Shaping an antibody Fv against a putative quinol monooxygenase

The starting design is an antibody Fv that lies across helices and strands of its target, a putative quinol monooxygenase from Actinomycetes. Every structure and outcome here is computed, with each effect judged by a model's rating of the interface and none measured in a lab.

Target, possibly one domain of the protein: MSYVVRATWTSTADSVDVIGEVLRELAPLSRQEPGNELYVVHQEPNQPLVFHLFEVYTDEEAYRAHGESDHFQRLAVEKAIPILKSREREFHLTLDF

Starting design: VH: EVQLVESGGGLVQPGGSLRLSCAASGFTNGDVYMDWVRQAPGKGLEWVADVNVLKLKPIYNQRFKGRFTLSVDRSKNTLYLQMNSLRAEDTAVYYCARGDPFTDILAYWGQGTLVTVSS VL: DIQMTQSPSSLSASVGDRVTITCKASQDIRSKLAWYQQKPGKAPKLLIYSAALLQTGVPSRFSGSGSGTDFTLTISSLQPEDFATYYCQQKYSYPLTFGQGTKVEIK

Modelled complex:
Amino acid sequence: MSYVVRATWTSTADSVDVIGEVLRELAPLSRQEPGNELYVVHQEPNQPLVFHLFEVYTDEEAYRAHGESDHFQRLAVEKAIPILKSREREFHLTLDF
Amino acid sequence: EVQLVESGGGLVQPGGSLRLSCAASGFTNGDVYMDWVRQAPGKGLEWVADVNVLKLKPIYNQRFKGRFTLSVDRSKNTLYLQMNSLRAEDTAVYYCARGDPFTDILAYWGQGTLVTVSS
Amino acid sequence: DIQMTQSPSSLSASVGDRVTITCKASQDIRSKLAWYQQKPGKAPKLLIYSAALLQTGVPSRFSGSGSGTDFTLTISSLQPEDFATYYCQQKYSYPLTFGQGTKVEIK
């Protein structure tokens, strides 16, 4: 079983460009983590201020390592999160099909 | 090694005020909520208010009709609850709680501080 | 406001028993539910988050299930340290609300 994180980052008109640049750098760095299995940034076509992140980690400890990483701290905690309108997360487990 | 320590509870007359403090130590910086949750003697848990420690935008249980104000001092890593116009029914243990920065759930709790409102 | 209703309010059980506690939300909260354990004179301790995910350090005899409005906490084989009061909490919408609690007592 893998640990799924479904995140929604809502920006504003003033922050959307900075949030986009953060995610452009954050996504490839996150995919390089040993415990990351998938990291997909996506949007609904009519919702340009809203970024959806579909993330899969080997387990909860791998997700915690992601949050403790230098790239997450620098890009997400210090730069993006303070200027986001909202950040929501849902946690699921993969099914063994 | 992580700690939440509440203080500022005590005996107060109806109509009075108290300011509760919650000092946090040993926590990793992150996108977390801190909450006040209270428990009247022999009763269940009741959510009071929370705030995201990075965004500093408090949300309150409207049941308290603006009598309570929540604030954060980031330099001291301390959460405050200012309680005004206190009533007998506000008598409770007040817990400070902090979310896990990664799952945003109240994983860390202080031992609470008792507020007694009586004449 | 979302009302959280626990059943039963109290129960008596023996060490080794399977214990089941239910929590019902007054409206759909998806899986945004946590379970806490509280012993007398102590702060609550988180057991389960997202309805079914076990908090780190919590014994595997604890499990959670459900989604929507109906949720269950199960203790597969009750241990002496499990005698406590258990609370559910929704984190779907403000105000955040707790169930009234379920006291698990030694028989």

Numbering is sequential along each chain, and binder residues are marked VH or VL. In CDR-H3, VH F102 rests against a target helix, while VH D100 pairs with target R64. VH D31 and L54 meet target I81, and VL Y49 and L53 cover target F91 on a strand.

What does VH N52Y/P101Q do? VH N52, in CDR-H2, has no steady contact, and VH P101 makes a backbone hydrogen bond to target R89.

Prediction: Predicted binding is stronger, and this variant becomes the running best. VH Y52 packs on target I81, which VH D31 leaves, while VH Q101 only grazes target Q73 and R89. VH N29 now engages target Q73 and V77, and VH K55 bonds to the target I81 backbone. An aromatic ring plausibly suits that hydrophobic spot, though neither replacement is tested alone.

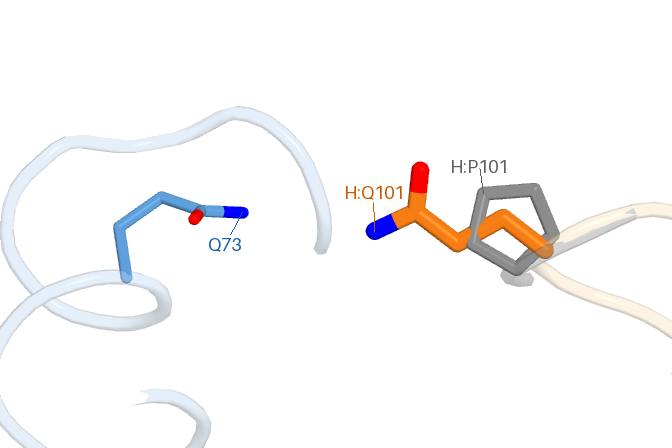
VH P101Q beside target Q73, with the old side chain gray, the new one orange and the target blue. The close-ups each come from a single predicted structure, whose polar contacts are dashed; some don't hold up in repeat predictions, and the text doesn't count them.

How does VH N29T/VL L53K fare? VH N29 hydrogen-bonds to target Q73 and packs on V77; VL L53 lies against target F91 and L93.

Prediction: It comes out far behind, and the model cannot place it reliably. A charged lysine may suit the hydrophobic patch poorly, and threonine may not reach target Q73.

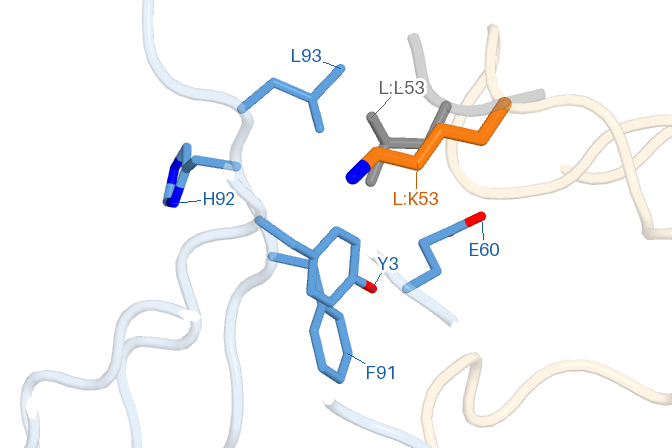
VL L53K near target Y3, F91 and L93.

What about VH Y52N/VL R30N? VH Y52 touches target I81, and VL R30, in CDR-L1, forms salt bridges with target E88 and E90.

Prediction: The pair is predicted to be severely damaging. VH N52 holds no steady contact, neutral VL N30 merely brushes target E90, and the contacts gained by VH N29 and K55 disappear. Losing the ring and losing the charge could both contribute.

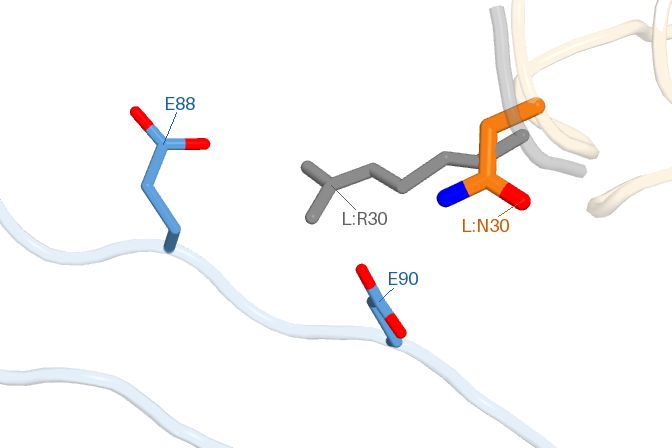
VL R30N near target E88 and E90.

Does VH Y33P/VL S93D matter, when neither old residue steadily touches the target?

Prediction: It is inferior by the score. The new residues make no steady contact either, but VH N29 and Y52 lose theirs. Proline may reshape CDR-H1, although the aspartate could also play a part.

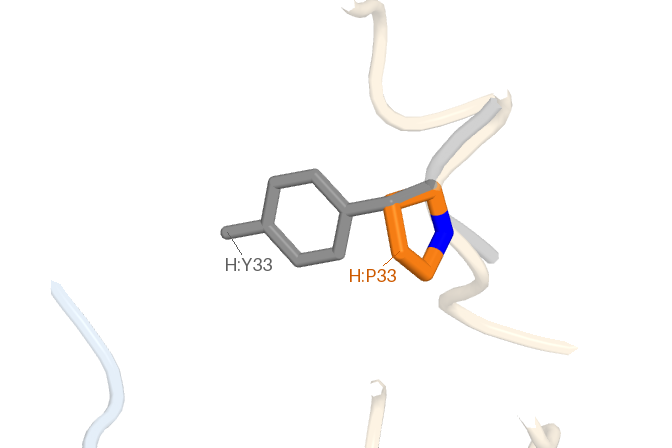
VH Y33P, with no target residue close enough to draw.

What follows from VH D100Y/D104G? These CDR-H3 aspartates form salt bridges with target R64 and R89, respectively.

Prediction: Predicted binding is much weaker, and no dependable pose emerges. Both arginines lose an acidic partner, a likely cause.

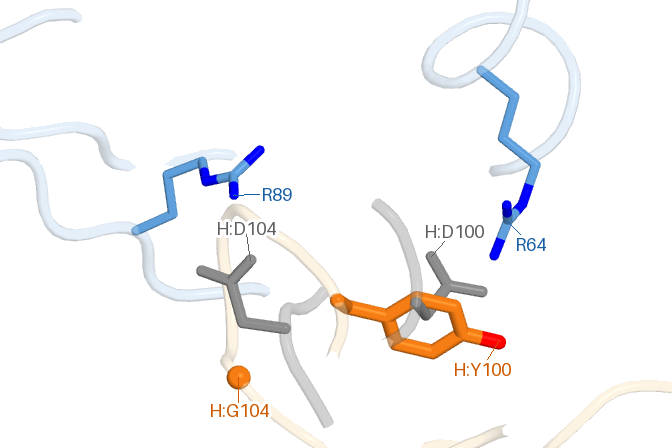
VH D100Y/D104G laid onto the earlier pose, with target R64 and R89.

And VH D100Y alone, replacing only the partner of target R64?

Prediction: It falls far behind, again without a reliable pose. This replacement is enough by itself, suggesting that a ring cannot substitute for the charge pair. The effect of VH D104G remains unknown.

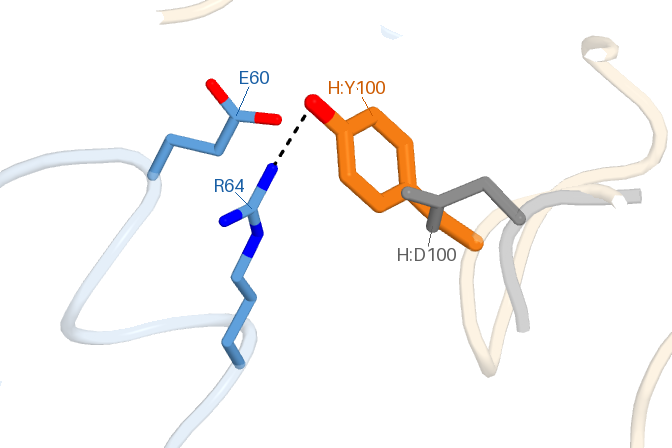
VH D100Y near target E60 and R64.

How does VH D100R/T103K compare? VH D100 pairs with target R64, and VH T103 packs on target F91.

Prediction: It is far inferior by the score, and its placement is uncertain. Positive charges probably clash with the target's nearby arginines.

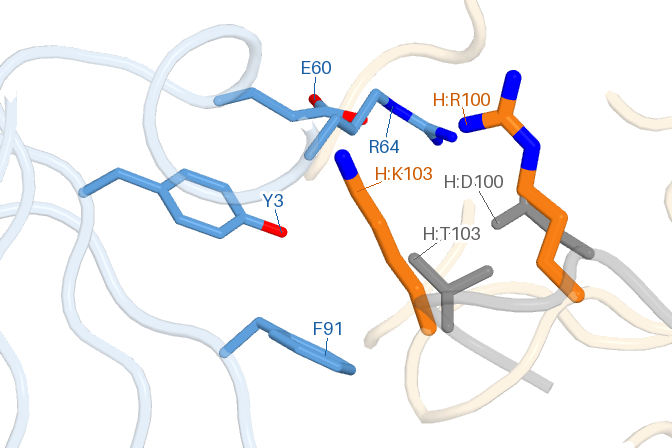
VH D100R/T103K laid onto the earlier pose, with target E60, R64 and F91.

What does VH G99A change? This glycine, at the base of CDR-H3, has no steady target contact.

Prediction: The replacement is predicted to be advantageous and joins VH N52Y/P101Q in the running best. Alanine makes no steady contact either, so contacts do not explain the gain. Being less flexible than glycine, it may steady the loop.

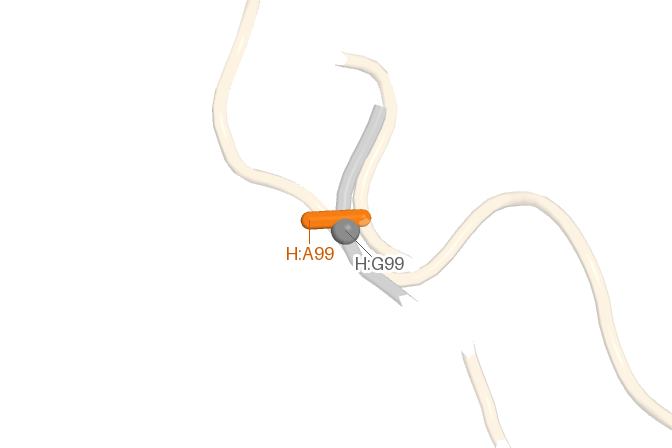
VH G99A, with no target residue near enough to show.

What happens with VL S50D? The CDR-L2 serine only skims target F91.

Prediction: Predicted binding is weaker. VL D50 packs on target F91 and hydrogen-bonds to its backbone, so the contacts do not account for the decline. Burying a charge may cost more than they return.

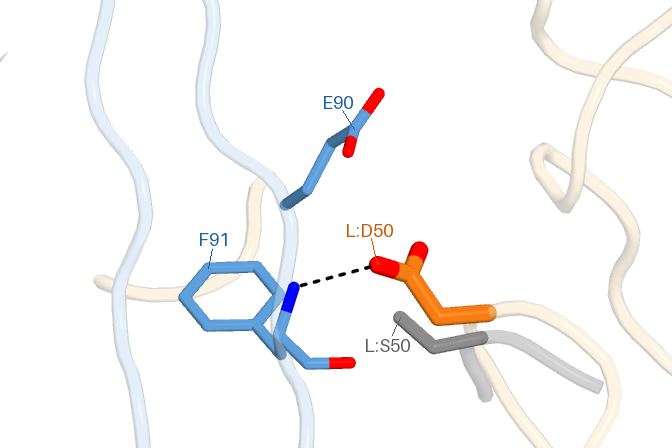
VL S50D near target E90 and F91.

How about VL S50R/L53R? VL S50 grazes target F91, while VL L53 covers target F91 and L93.

Prediction: The variant lands far behind, with no trustworthy pose. Long, charged side chains likely fit this hydrophobic surface badly, though their separate effects are unresolved.

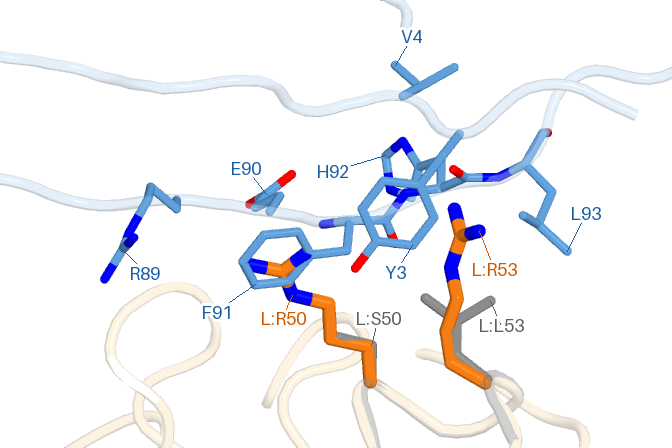
VL S50R/L53R laid onto the earlier pose, with target E90, F91 and L93.

Where does VH F102Y/VL Y49R stand? VH F102 packs on target Y63, R64, G67 and E68, with backbone hydrogen bonds to Y63 and R89. Framework residue VL Y49 bonds to target Y3 and E60 and packs on F91.

Prediction: It is inferior by the score. VH Y102 loses the hydrogen bonds and the touch on target E68. VL R49 keeps the target Y3 bond and forms a salt bridge with E60, but both it and VH T103 leave target F91. The new charge pair apparently cannot repay these losses.

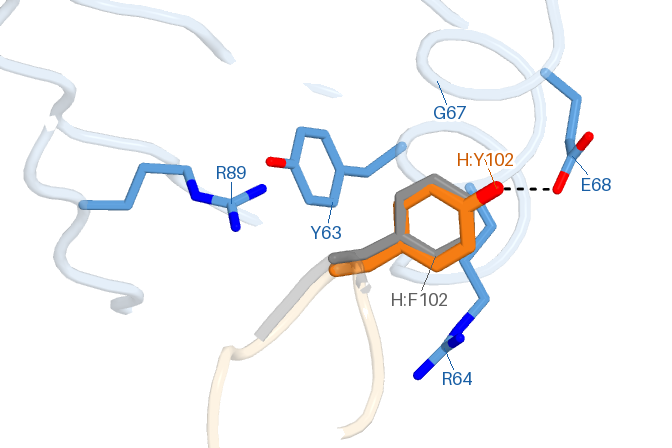
VH F102Y among target Y63, R64, G67, E68 and R89.

What is the effect of VH D31N? This CDR-H1 aspartate packs on target V77 and forms a salt bridge with R87.

Prediction: It is predicted to be damaging. VH N31 still touches target V77, but the bridge is gone. Since the side chains are similar in shape, charge is the likely difference.

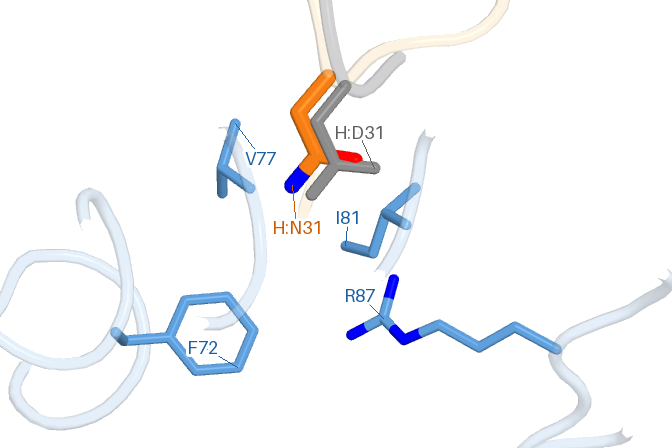
VH D31N near target V77, I81 and R87.

What comes of VH F102Y/VL S50L? VH F102 sits on the target helix from Y63 to E68, and VL S50 brushes target F91.

Prediction: Predicted binding is far weaker. VL L50 packs on target F91, but VH T103 and VL Y49 lose it, and VL Y49 drops its bond to target Y3. VH Y102 again lacks the backbone bonds. The added hydroxyl may shift CDR-H3, and leucine may crowd its neighbors.

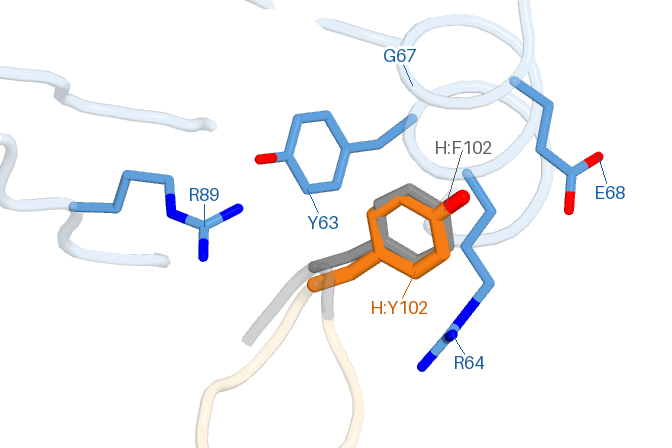
VH F102Y beside target Y63, R64, G67, E68 and R89.

How does VL L53V do? The leucine rests on target F91 and L93.

Prediction: It comes out behind. VL V53 makes only glancing contact with target Y3, F91 and L93, though VL S50 now packs on F91. Valine is hydrophobic but seems too short, so this position appears to need reach as well.

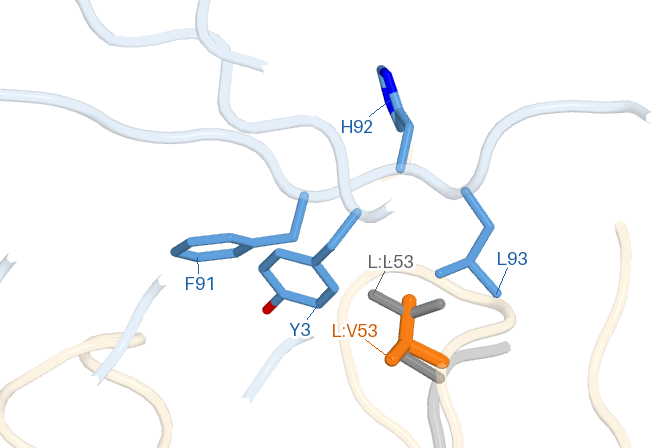
VL L53V near target Y3, F91 and L93.

What about VH Y52H/VL S93D? VH Y52 packs on target I81, while VL S93, in CDR-L3, has no steady partner.

Prediction: The pair is far inferior by the score. Neither new residue holds a contact, and VH L54 and K55 slip off target P82. VH D31 returns to target I81 and VL R30 gains a bridge to target E88. Smaller, more polar histidine may cover the patch poorly, but VL S93D could share the blame.

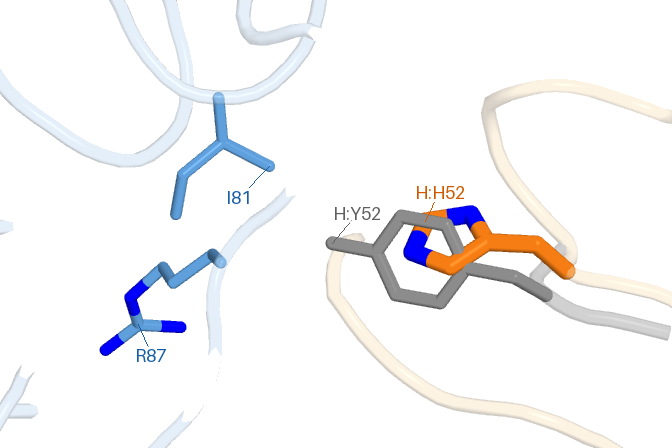
VH Y52H near target I81 and R87.

What does VH K55I/D100N bring? VH K55 packs on target P82 and bonds to the L84 backbone; VH D100 pairs with target R64.

Prediction: It is predicted to be heavily damaging, leaving the pose unresolved. Isoleucine has no side-chain hydrogen-bond donor and asparagine has no charge, so either loss might matter.

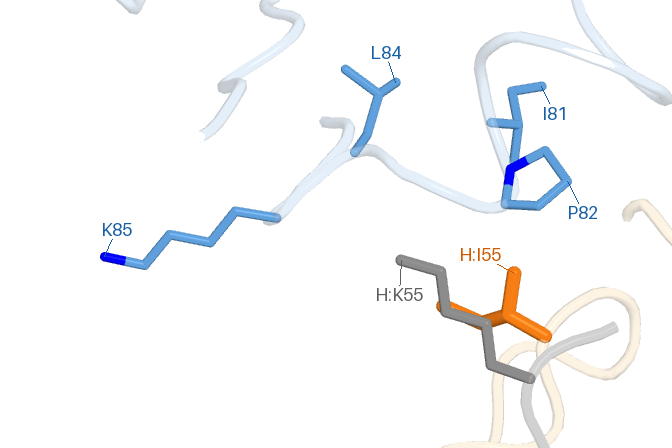
VH K55I near target I81, P82 and L84.

How does VH L54F/D100T perform? VH L54 lies on target I81 and P82, and VH D100 bridges to target R64.

Prediction: Predicted binding is much weaker, with no convincing pose. That matches every other variant lacking VH D100, so little can be concluded about the phenylalanine.

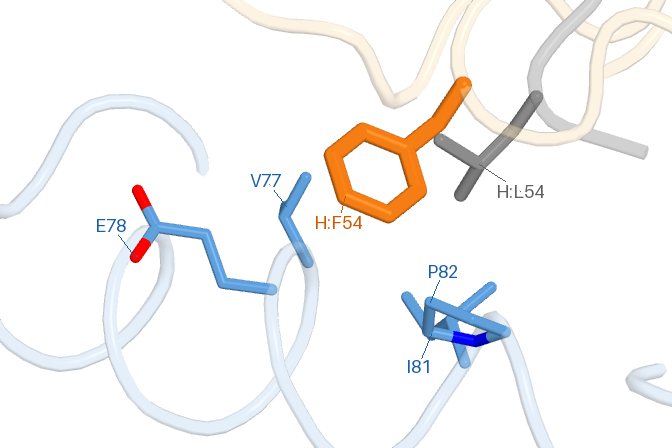
VH L54F near target V77, I81 and P82.

What results from VH Q101N/T103Q? VH Q101 grazes target R89, and VH T103 packs on target F91.

Prediction: It comes out far behind. Both new residues only skim target R89, and position 103 leaves target F91. Farther away, VH N29 loses its bond to target Q73 and VH L54 loses target P82, suggesting that changes in CDR-H3 shift the whole fit.

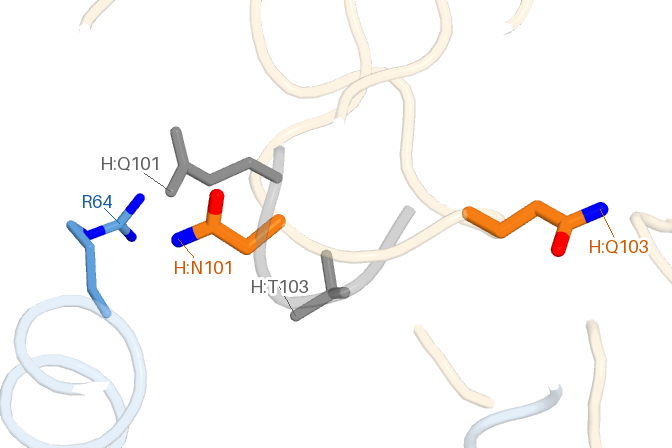
VH Q101N/T103Q near target R64, with the old binder laid onto the new pose.

The overall best carries VH N52Y/G99A/P101Q. It is far superior to the start by the score, and its predicted interface is moderately confident.

Final design: VH: EVQLVESGGGLVQPGGSLRLSCAASGFTNGDVYMDWVRQAPGKGLEWVADVYVLKLKPIYNQRFKGRFTLSVDRSKNTLYLQMNSLRAEDTAVYYCARADQFTDILAYWGQGTLVTVSS VL: DIQMTQSPSSLSASVGDRVTITCKASQDIRSKLAWYQQKPGKAPKLLIYSAALLQTGVPSRFSGSGSGTDFTLTISSLQPEDFATYYCQQKYSYPLTFGQGTKVEIK

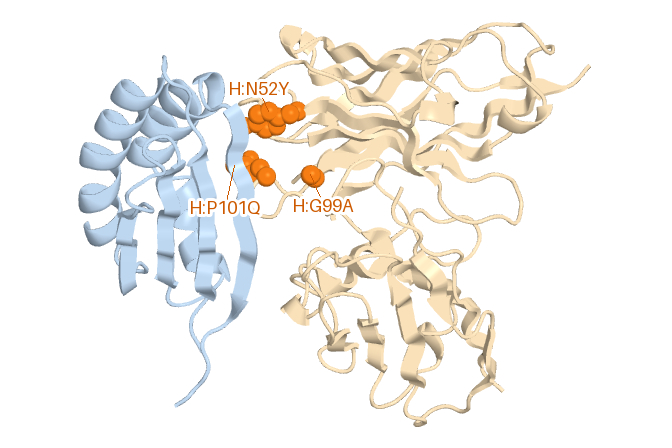
The final complex, with the target pale blue, the binder pale orange and side chains that differ from the start as orange spheres.

The predictions favor acidic side chains facing the target's arginines: VH D100 at R64 and VH D31 at R87, with VH D104 at R89 less directly tested. They favor alanine over glycine at VH 99, and leucine at VL 53 to reach target F91 and L93. Evidence from paired replacements also supports VH F102 on the helix, VH Y52 on target I81, VH T103 and VL Y49 on target F91, and a positive VL R30 opposite target E90. VH N29, L54 and K55 complete the modelled contact from target Q73 to L84.

The predictions argue against removing those acids, shortening VL L53, or putting charged or bulky residues around target F91, where a small serine at VL 50 fares best. An added contact does not by itself make a better predicted binder.